User: How can a minibinder cover exposed hydrophobic side chains while also satisfying the serines, asparagine and arginine around them? That is the problem at this site on HPr, the phosphocarrier protein of Bacillota.

Target: MKKITIKLQNEEGLHARPANLFSKAAMKFKCDIQLLKNGDTNKVFNPKSILSILSMGAAKGDELTVIANGEDEDEAINKINDLIKNGFN

Starting binder: SPEEREALEIIRAMLIEAFQSVRLARRIGVRGLSPVQYRVWALALRVLREARHSPNPDVRRVYREVRREFQ

Co-folded model of the target and the binder:
């Protein structure tokens, strides 16, 4: 199991285009991936689902915790970290 | 245009998930949804309504195409 916590810096937050890019990136990995907003463990979102990501309502300045568990967990965390840090470009 | 095509592909993905969420809620009942599944279901209803009645004919067409797959 691997996890990271990253602050959203892009002005749009997780709206439709970033959510689509996030879900498509997450879908490439076989590991289980969980997504939390601002440390709230009572609401566990699925980053492989565009609607789940959109339902978070995550905005610039929110902290995202990404938890990956499976054989490709390191690759998943690295890819998602890069995607978020590059502002979903 | 490439931008219009990308937007329609995103809308199609959202509609597929929206119909899946509605189907799940019908199968197990809204009371059976987890807190996040409930948020997704509420969003799905809005997405379906907005696409069905969109002023953009391409969006309405994509809505009908996806709806057919779930009938």
């Amino acid at each position: 199991m691997k996890k990271i916590t990253i602050k959203l810096q892009n002005e749009e937050g997780l709206h439709a285009r970033p959510a689509n890019l996030f879900s498509k990136a997450a879908m490439k990995f076989k590991c289980d991936i969980q997504l939390l907003k601002n440390g709230d463990t009572n609401k566990v979102f699925n980053p492989k689902s565009i609607l789940s990501i959109l339902s978070m309502g995550a905005a610039k300045g929110d902290e995202l915790t990404v938890i990956a568990n499976g054989e490709d967990e390191d690759e998943a965390i690295n890819k998602i970290n890069d995607l978020i840090k590059n502002g979903f470009n | 245009s490439p931008e219009e095509r990308e937007a329609l592909e995103i809308i199609r993905a959202m509609l597929i998930e929206a119909f899946q969420s509605v189907r799940l809620a019908r199968r197990i009942g809204v009371r059976g949804l987890s807190p996040v599944q409930y948020r997704v279901w509420a969003l799905a209803l809005r997405v379906l309504r907005e696409a069905r009645h969109s002023p953009n004919p391409d969006v309405r067409r994509v809505y009908r195409e996806v709806r057919r797959e779930f009938q």

Expert: Nothing here is measured in a lab; structures and effects alike are computed predictions. From the binder's first helix, Glu6 forms a salt bridge with HPr's Arg17, Ile10 rests against Asn20, and Met14 covers Ile50, Leu51 and Leu54. Binder Glu17 hydrogen-bonds to HPr's Ser49 and the backbone of Ile50 and Leu51. The binder's second helix contributes Val36, Arg39, Val40 and Leu43.

User: What verdict would you give V36E for binding HPr?

Expert: Favourable; predicted binding goes up. Valine lies against HPr's Lys43 and Phe45, whereas glutamate hydrogen-bonds to Ser52. A carboxylate that can engage the serine hydroxyl seems worth more than the old packing. This mutant becomes the current lead.

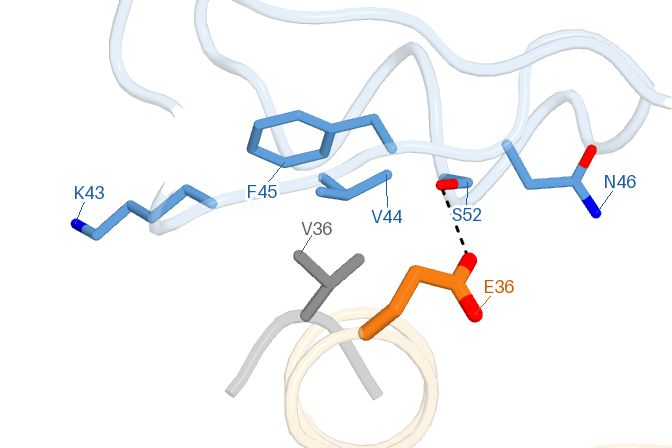
V36E beside HPr's Lys43, Phe45 and Ser52, with the old side chain gray, the new one orange and target residues blue. Here and below, any dashes link polar atoms that lie close in one sampled model; some don't hold up in repeat predictions, and the text doesn't count them.

User: After R31E, does the binder hold HPr more or less avidly?

Expert: Far less avidly, the prediction suggests. Arg31 sits in a binder loop without a lasting target contact, yet the mutant has no reliable docking position. The contacts don't explain why reversing this charge costs so much.

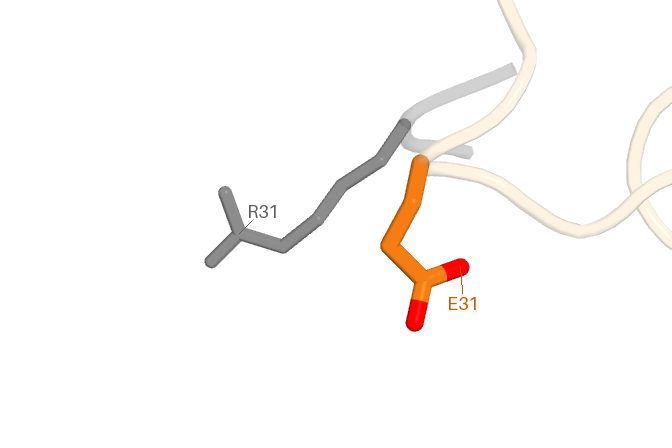
R31E overlaid on the lead's pose, with no HPr residue near enough to draw.

User: Evaluate the effect of I10R on affinity.

Expert: Predicted affinity decreases. In the current lead, Ile10 nestles against HPr's Ala16, Arg17 and Asn20. Arginine instead hydrogen-bonds to Asn20 and Ser23 and touches Ile50, with the binder sitting differently. The new polar bonds apparently don't make up for the original fit.

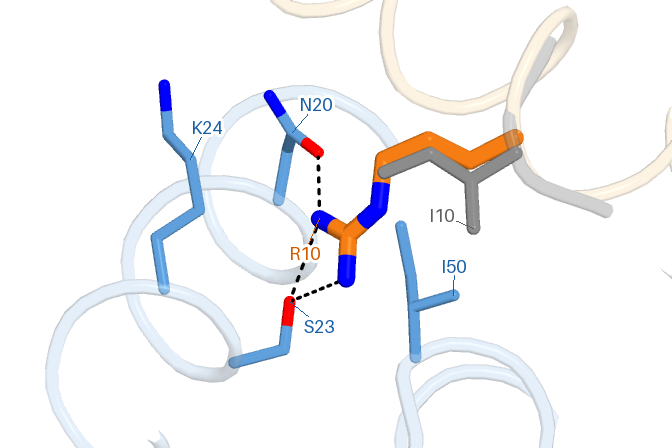
I10R near HPr's Asn20, Ser23 and Ile50, with the old binder overlaid on the new pose.

User: Does the D58N mutant bind less well than the current lead?

Expert: Yes, it is predicted to bind far less well. Asp58, in the binder's third helix, has no regular partner on HPr, but with asparagine the binder's placement becomes uncertain. The charge might support the binder's own fold; the contacts offer no explanation.

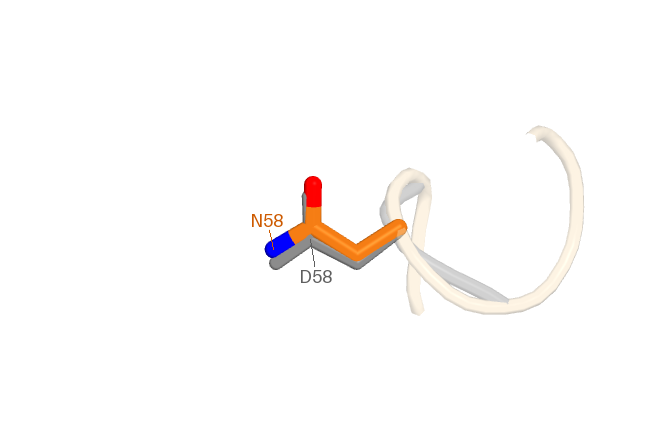
D58N superimposed on the lead's pose, with no target residue close enough to show.

User: What is your verdict on L43Y?

Expert: Strongly unfavourable; modelled binding drops. Leu43 in the second helix fits against HPr's Leu51, Leu54 and Ser55, and tyrosine leaves no dependable model of the complex. Its long, rigid, hydroxyl-tipped side chain may be too much for this largely aliphatic patch.

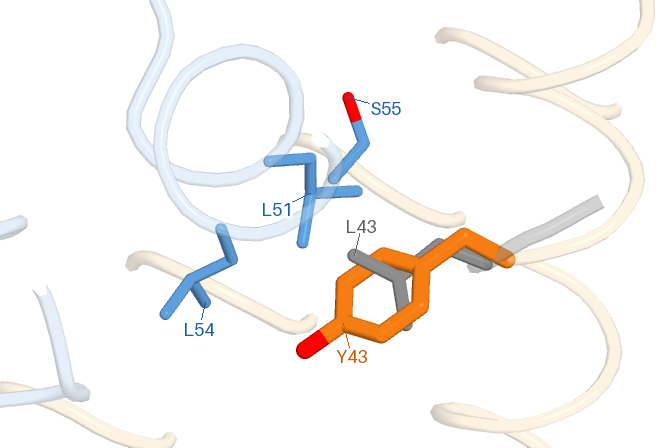
L43Y laid over the lead's pose, beside HPr's Leu51, Leu54 and Ser55.

User: With A18S, is binding more or less avid?

Expert: Much less avid, by prediction. Ala18 in the first helix only grazes HPr's Leu51, and the serine mutant cannot be placed with confidence. Serine is more polar and less helix-friendly, so it may disturb the binder's packing beside that leucine.

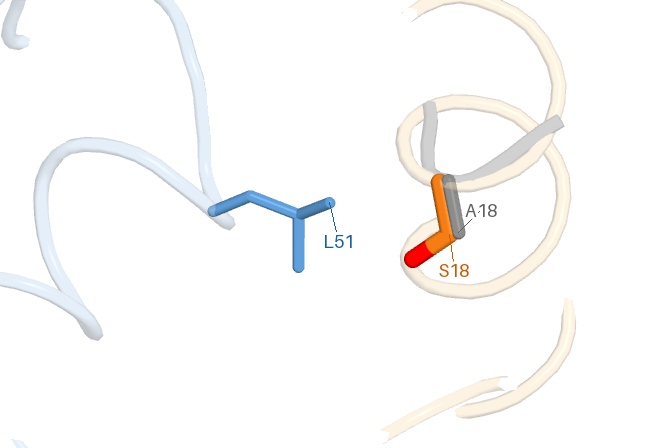
A18S and HPr's Leu51, with the mutant overlaid on the lead's pose.

User: How does R31E+V47I+P57A affect affinity?

Expert: Computed affinity decreases sharply. Val47 in the second helix brushes HPr's Leu51, while the binder's loop Arg31 and third-helix Pro57 make no sustained contact. No convincing complex emerges. R31E does comparable damage alone, so the other two mutations can't be judged here.

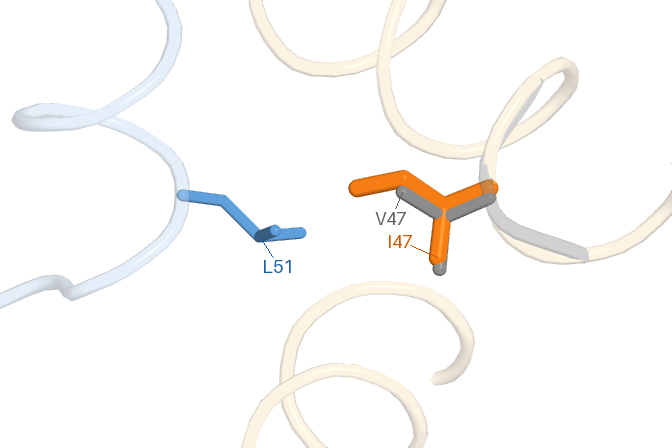
V47I from the combined mutant, superimposed on the lead's pose near HPr's Leu51.

User: Does E6Q bind less well than the current lead?

Expert: Yes, much less well in the prediction. Glu6 in the first helix pairs with HPr's Arg17; with glutamine, the binding arrangement is unresolved. Glutamine has nearly the same shape but no charge, which suggests that the salt bridge matters.

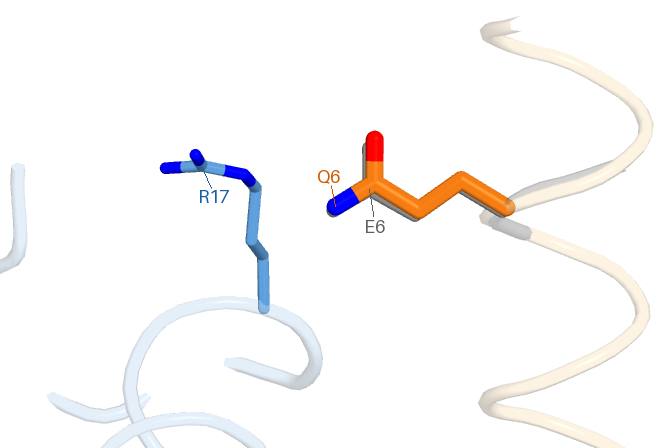
E6Q opposite HPr's Arg17, overlaid on the lead's pose.

User: How would you judge V40Y for binding?

Expert: Very unfavourable; expected binding goes down. Val40 in the second helix sits against HPr's Leu51 and Ser52, and the tyrosine mutant finds no trustworthy position. There is probably too little room between the proteins for an aromatic ring.

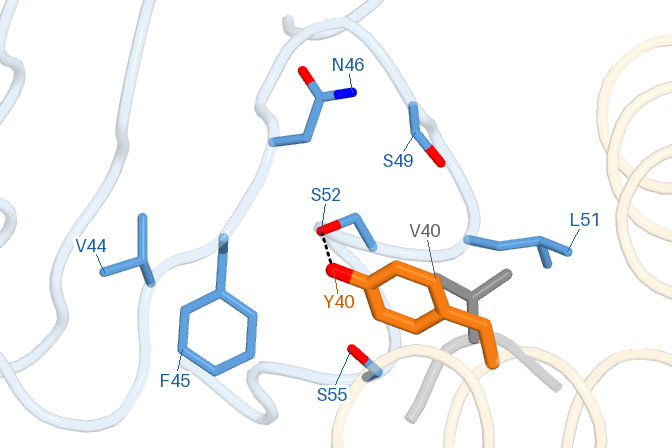
V40Y among HPr's Phe45, Asn46, Leu51 and Ser52.

User: After V47I+H53R+Y63F, does the binder bind more or less avidly?

Expert: Far more avidly, according to the prediction. Where Val47 only skims HPr's Leu51, isoleucine packs against it, plausibly because its extra carbon closes a hydrophobic gap. Binder positions 53, in the second helix, and 63, in the third, have no persistent target contact before or after. They could still act through the fold, so no single mutation earns the credit. All three join V36E in the current lead.

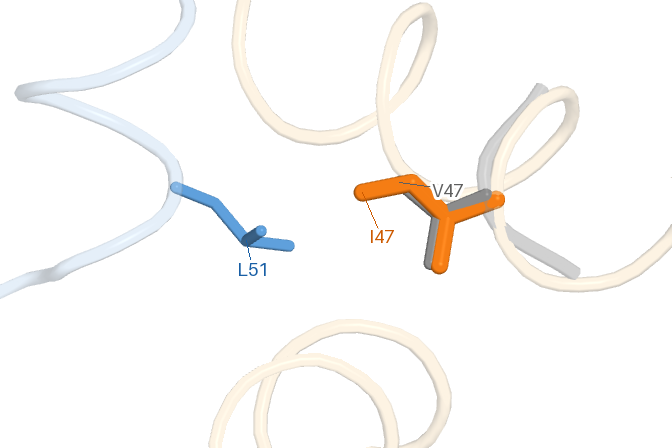
V47I next to HPr's Leu51.

User: Assess what I10W does to affinity.

Expert: Predicted affinity falls steeply. Tryptophan keeps isoleucine's contacts with HPr's Ala16 and Asn20 and reaches Ile50 and Leu54, but leaves Arg17. Meanwhile, binder Glu6 loses its salt bridge, and Met14 loses the target's Ile50 and Leu54. The large ring appears to gain its contacts at its neighbours' expense.

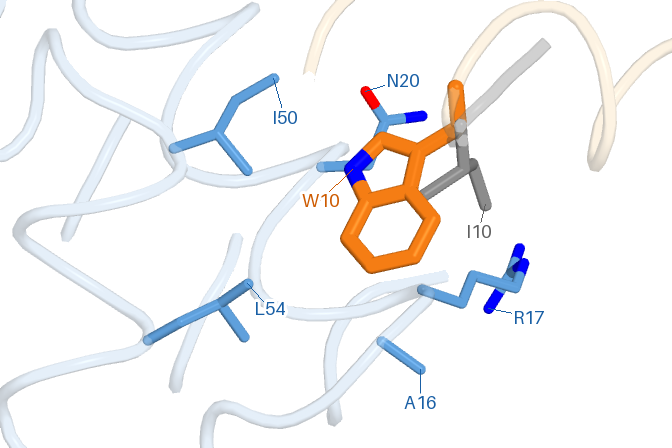
I10W amid HPr's Ala16, Arg17, Asn20, Ile50 and Leu54.

User: Is E6S+V40W+L43H a weaker binder than the current lead?

Expert: Yes, far weaker as modelled, with no credible bound arrangement. Serine cannot replace Glu6's salt bridge to HPr's Arg17, and rings replace the aliphatic Val40 and Leu43 around the target's Leu51. Lost charge and crowding would fit the earlier mutants at these positions, but their shares can't be separated.

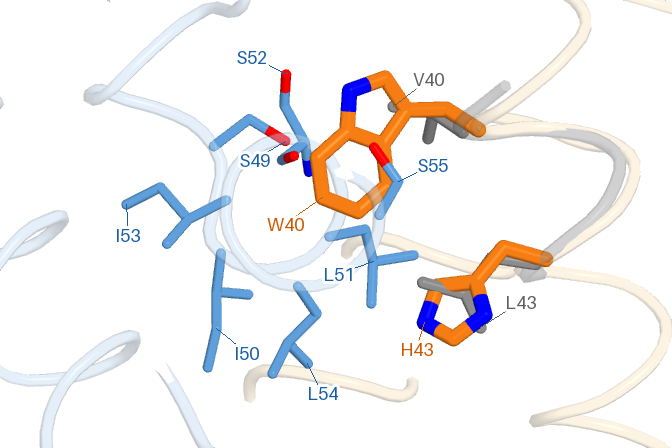
L43H and V40W overlaid on the lead's pose, near HPr's Leu51, Ser52, Leu54 and Ser55.

User: What verdict does I10L get?

Expert: Strongly unfavourable; computed binding goes down. Leucine still meets HPr's Ala16 and Asn20 but no longer Arg17, and binder Met14 loses the target's Ile50. Since leucine and isoleucine are isomers, the position of the branch seems to matter in this part of the first helix.

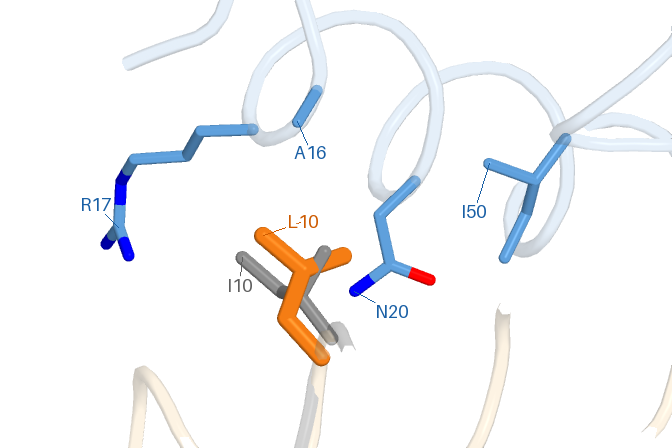
I10L with HPr's Ala16, Arg17, Asn20 and Ile50.

User: Does A13I make binding more or less avid?

Expert: Apparently neither; predicted binding looks about the same. Ala13 in the first helix lightly touches HPr's Asn20 and Ile50. Isoleucine adds only a glancing contact with Lys24, while binder Arg39 gains packing against the target's Lys43. There seems to be room here but little to gain, and the mutation is not kept.

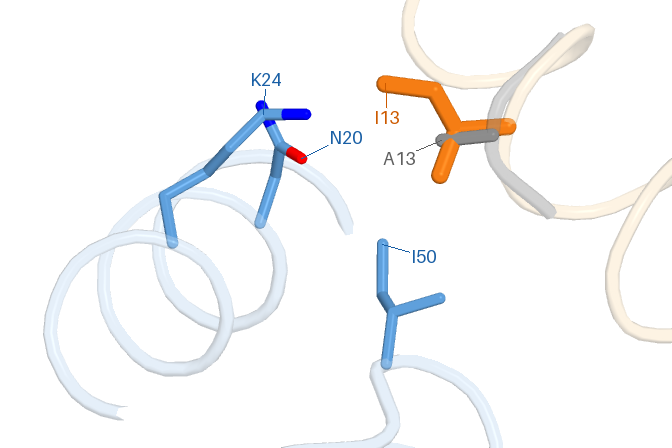
A13I near HPr's Asn20, Lys24 and Ile50.

User: Evaluate I10T+I16L+E69R for affinity.

Expert: Modelled affinity decreases greatly. Of Ile10's partners on HPr, threonine retains only Ala16, and binder Ile47 loses its packing against Leu51. Binder positions 16 and 69, in the first and third helices, lack stable target contacts either way. The smaller, more polar threonine is a reasonable suspect, though it isn't tested alone.

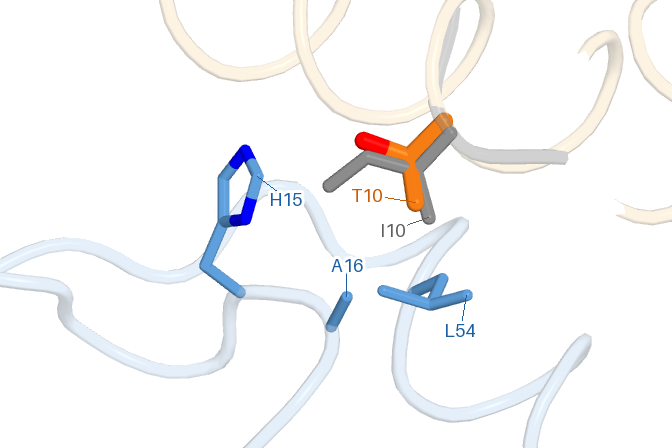
I10T near HPr's His15, Ala16 and Leu54, with the old binder superimposed on the new pose.

User: Does M14F+E17Y+A44S bind less well than the current lead?

Expert: Yes, it is expected to bind far less well, and its position on HPr is unclear. In the first helix, a rigid ring replaces flexible Met14 over the target's Ile50, Leu51 and Leu54, and tyrosine removes the carboxylate that bonds to Ser49 and the adjoining backbone. In the second, serine adds polarity where Ala44 just reaches HPr's Leu51. Any of these could contribute.

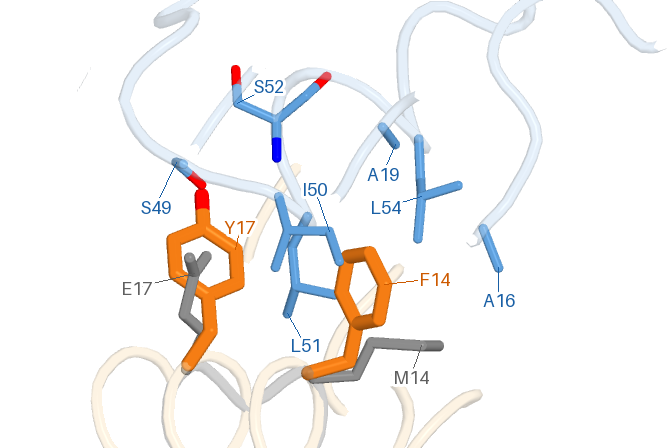
M14F and E17Y laid over the lead's pose, beside HPr's Ser49, Ile50, Leu51 and Leu54.

User: What is the verdict on I10E?

Expert: Very unfavourable; predicted binding drops. Glutamate lies against HPr's Arg17 and Asn20 but gives up Ala16, and binder Met14 again loses Ile50. It forms no salt bridge with that arginine, so it probably pays for shedding water with little return.

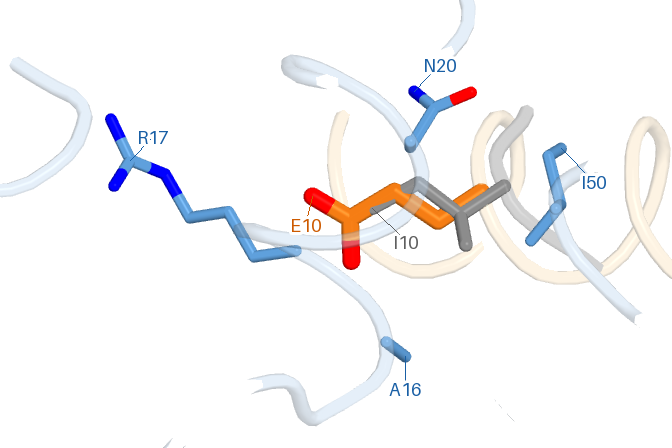
I10E alongside HPr's Ala16, Arg17, Asn20 and Ile50.

User: Which design comes out best overall?

Expert: The one carrying V36E+V47I+H53R+Y63F, which has a confidently modelled interface and is predicted to bind far better than the start.

Final binder: SPEEREALEIIRAMLIEAFQSVRLARRIGVRGLSPEQYRVWALALRILREARRSPNPDVRRVFREVRREFQ

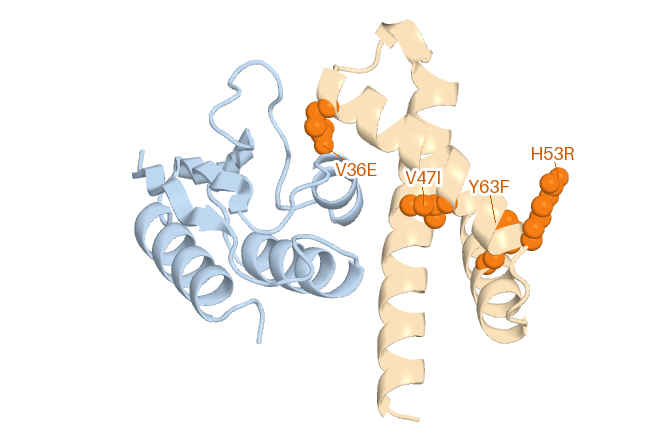
The whole final complex, with HPr pale blue, the binder pale orange and the side chains changed by V36E+V47I+H53R+Y63F as orange spheres.

User: So what does HPr want from a binder?

Expert: The predictions favor closely fitted, nonaromatic hydrophobic side chains around its Leu51, supplied by binder Met14, Val40, Leu43 and Ile47, although Ile47's benefit is seen only together with H53R and Y63F. Against HPr's Ala16, Arg17 and Asn20, they favor Ile10 over every replacement tried, even leucine.

Around that core, they favor glutamates with specific partners on HPr: Glu6 for Arg17, Glu36 for Ser52 and, judging mainly from the structure, Glu17 for Ser49 and the nearby backbone. Binder Arg39 adds a hydrogen bond to the target's Val44 backbone and rests on Phae45.

They argue against rings at binder positions 10, 40 and 43, neutralizing Glu6, and serine at position 18. They also favor keeping Arg31 and Asp58, a reminder that a residue without a target contact is not necessarily free to change.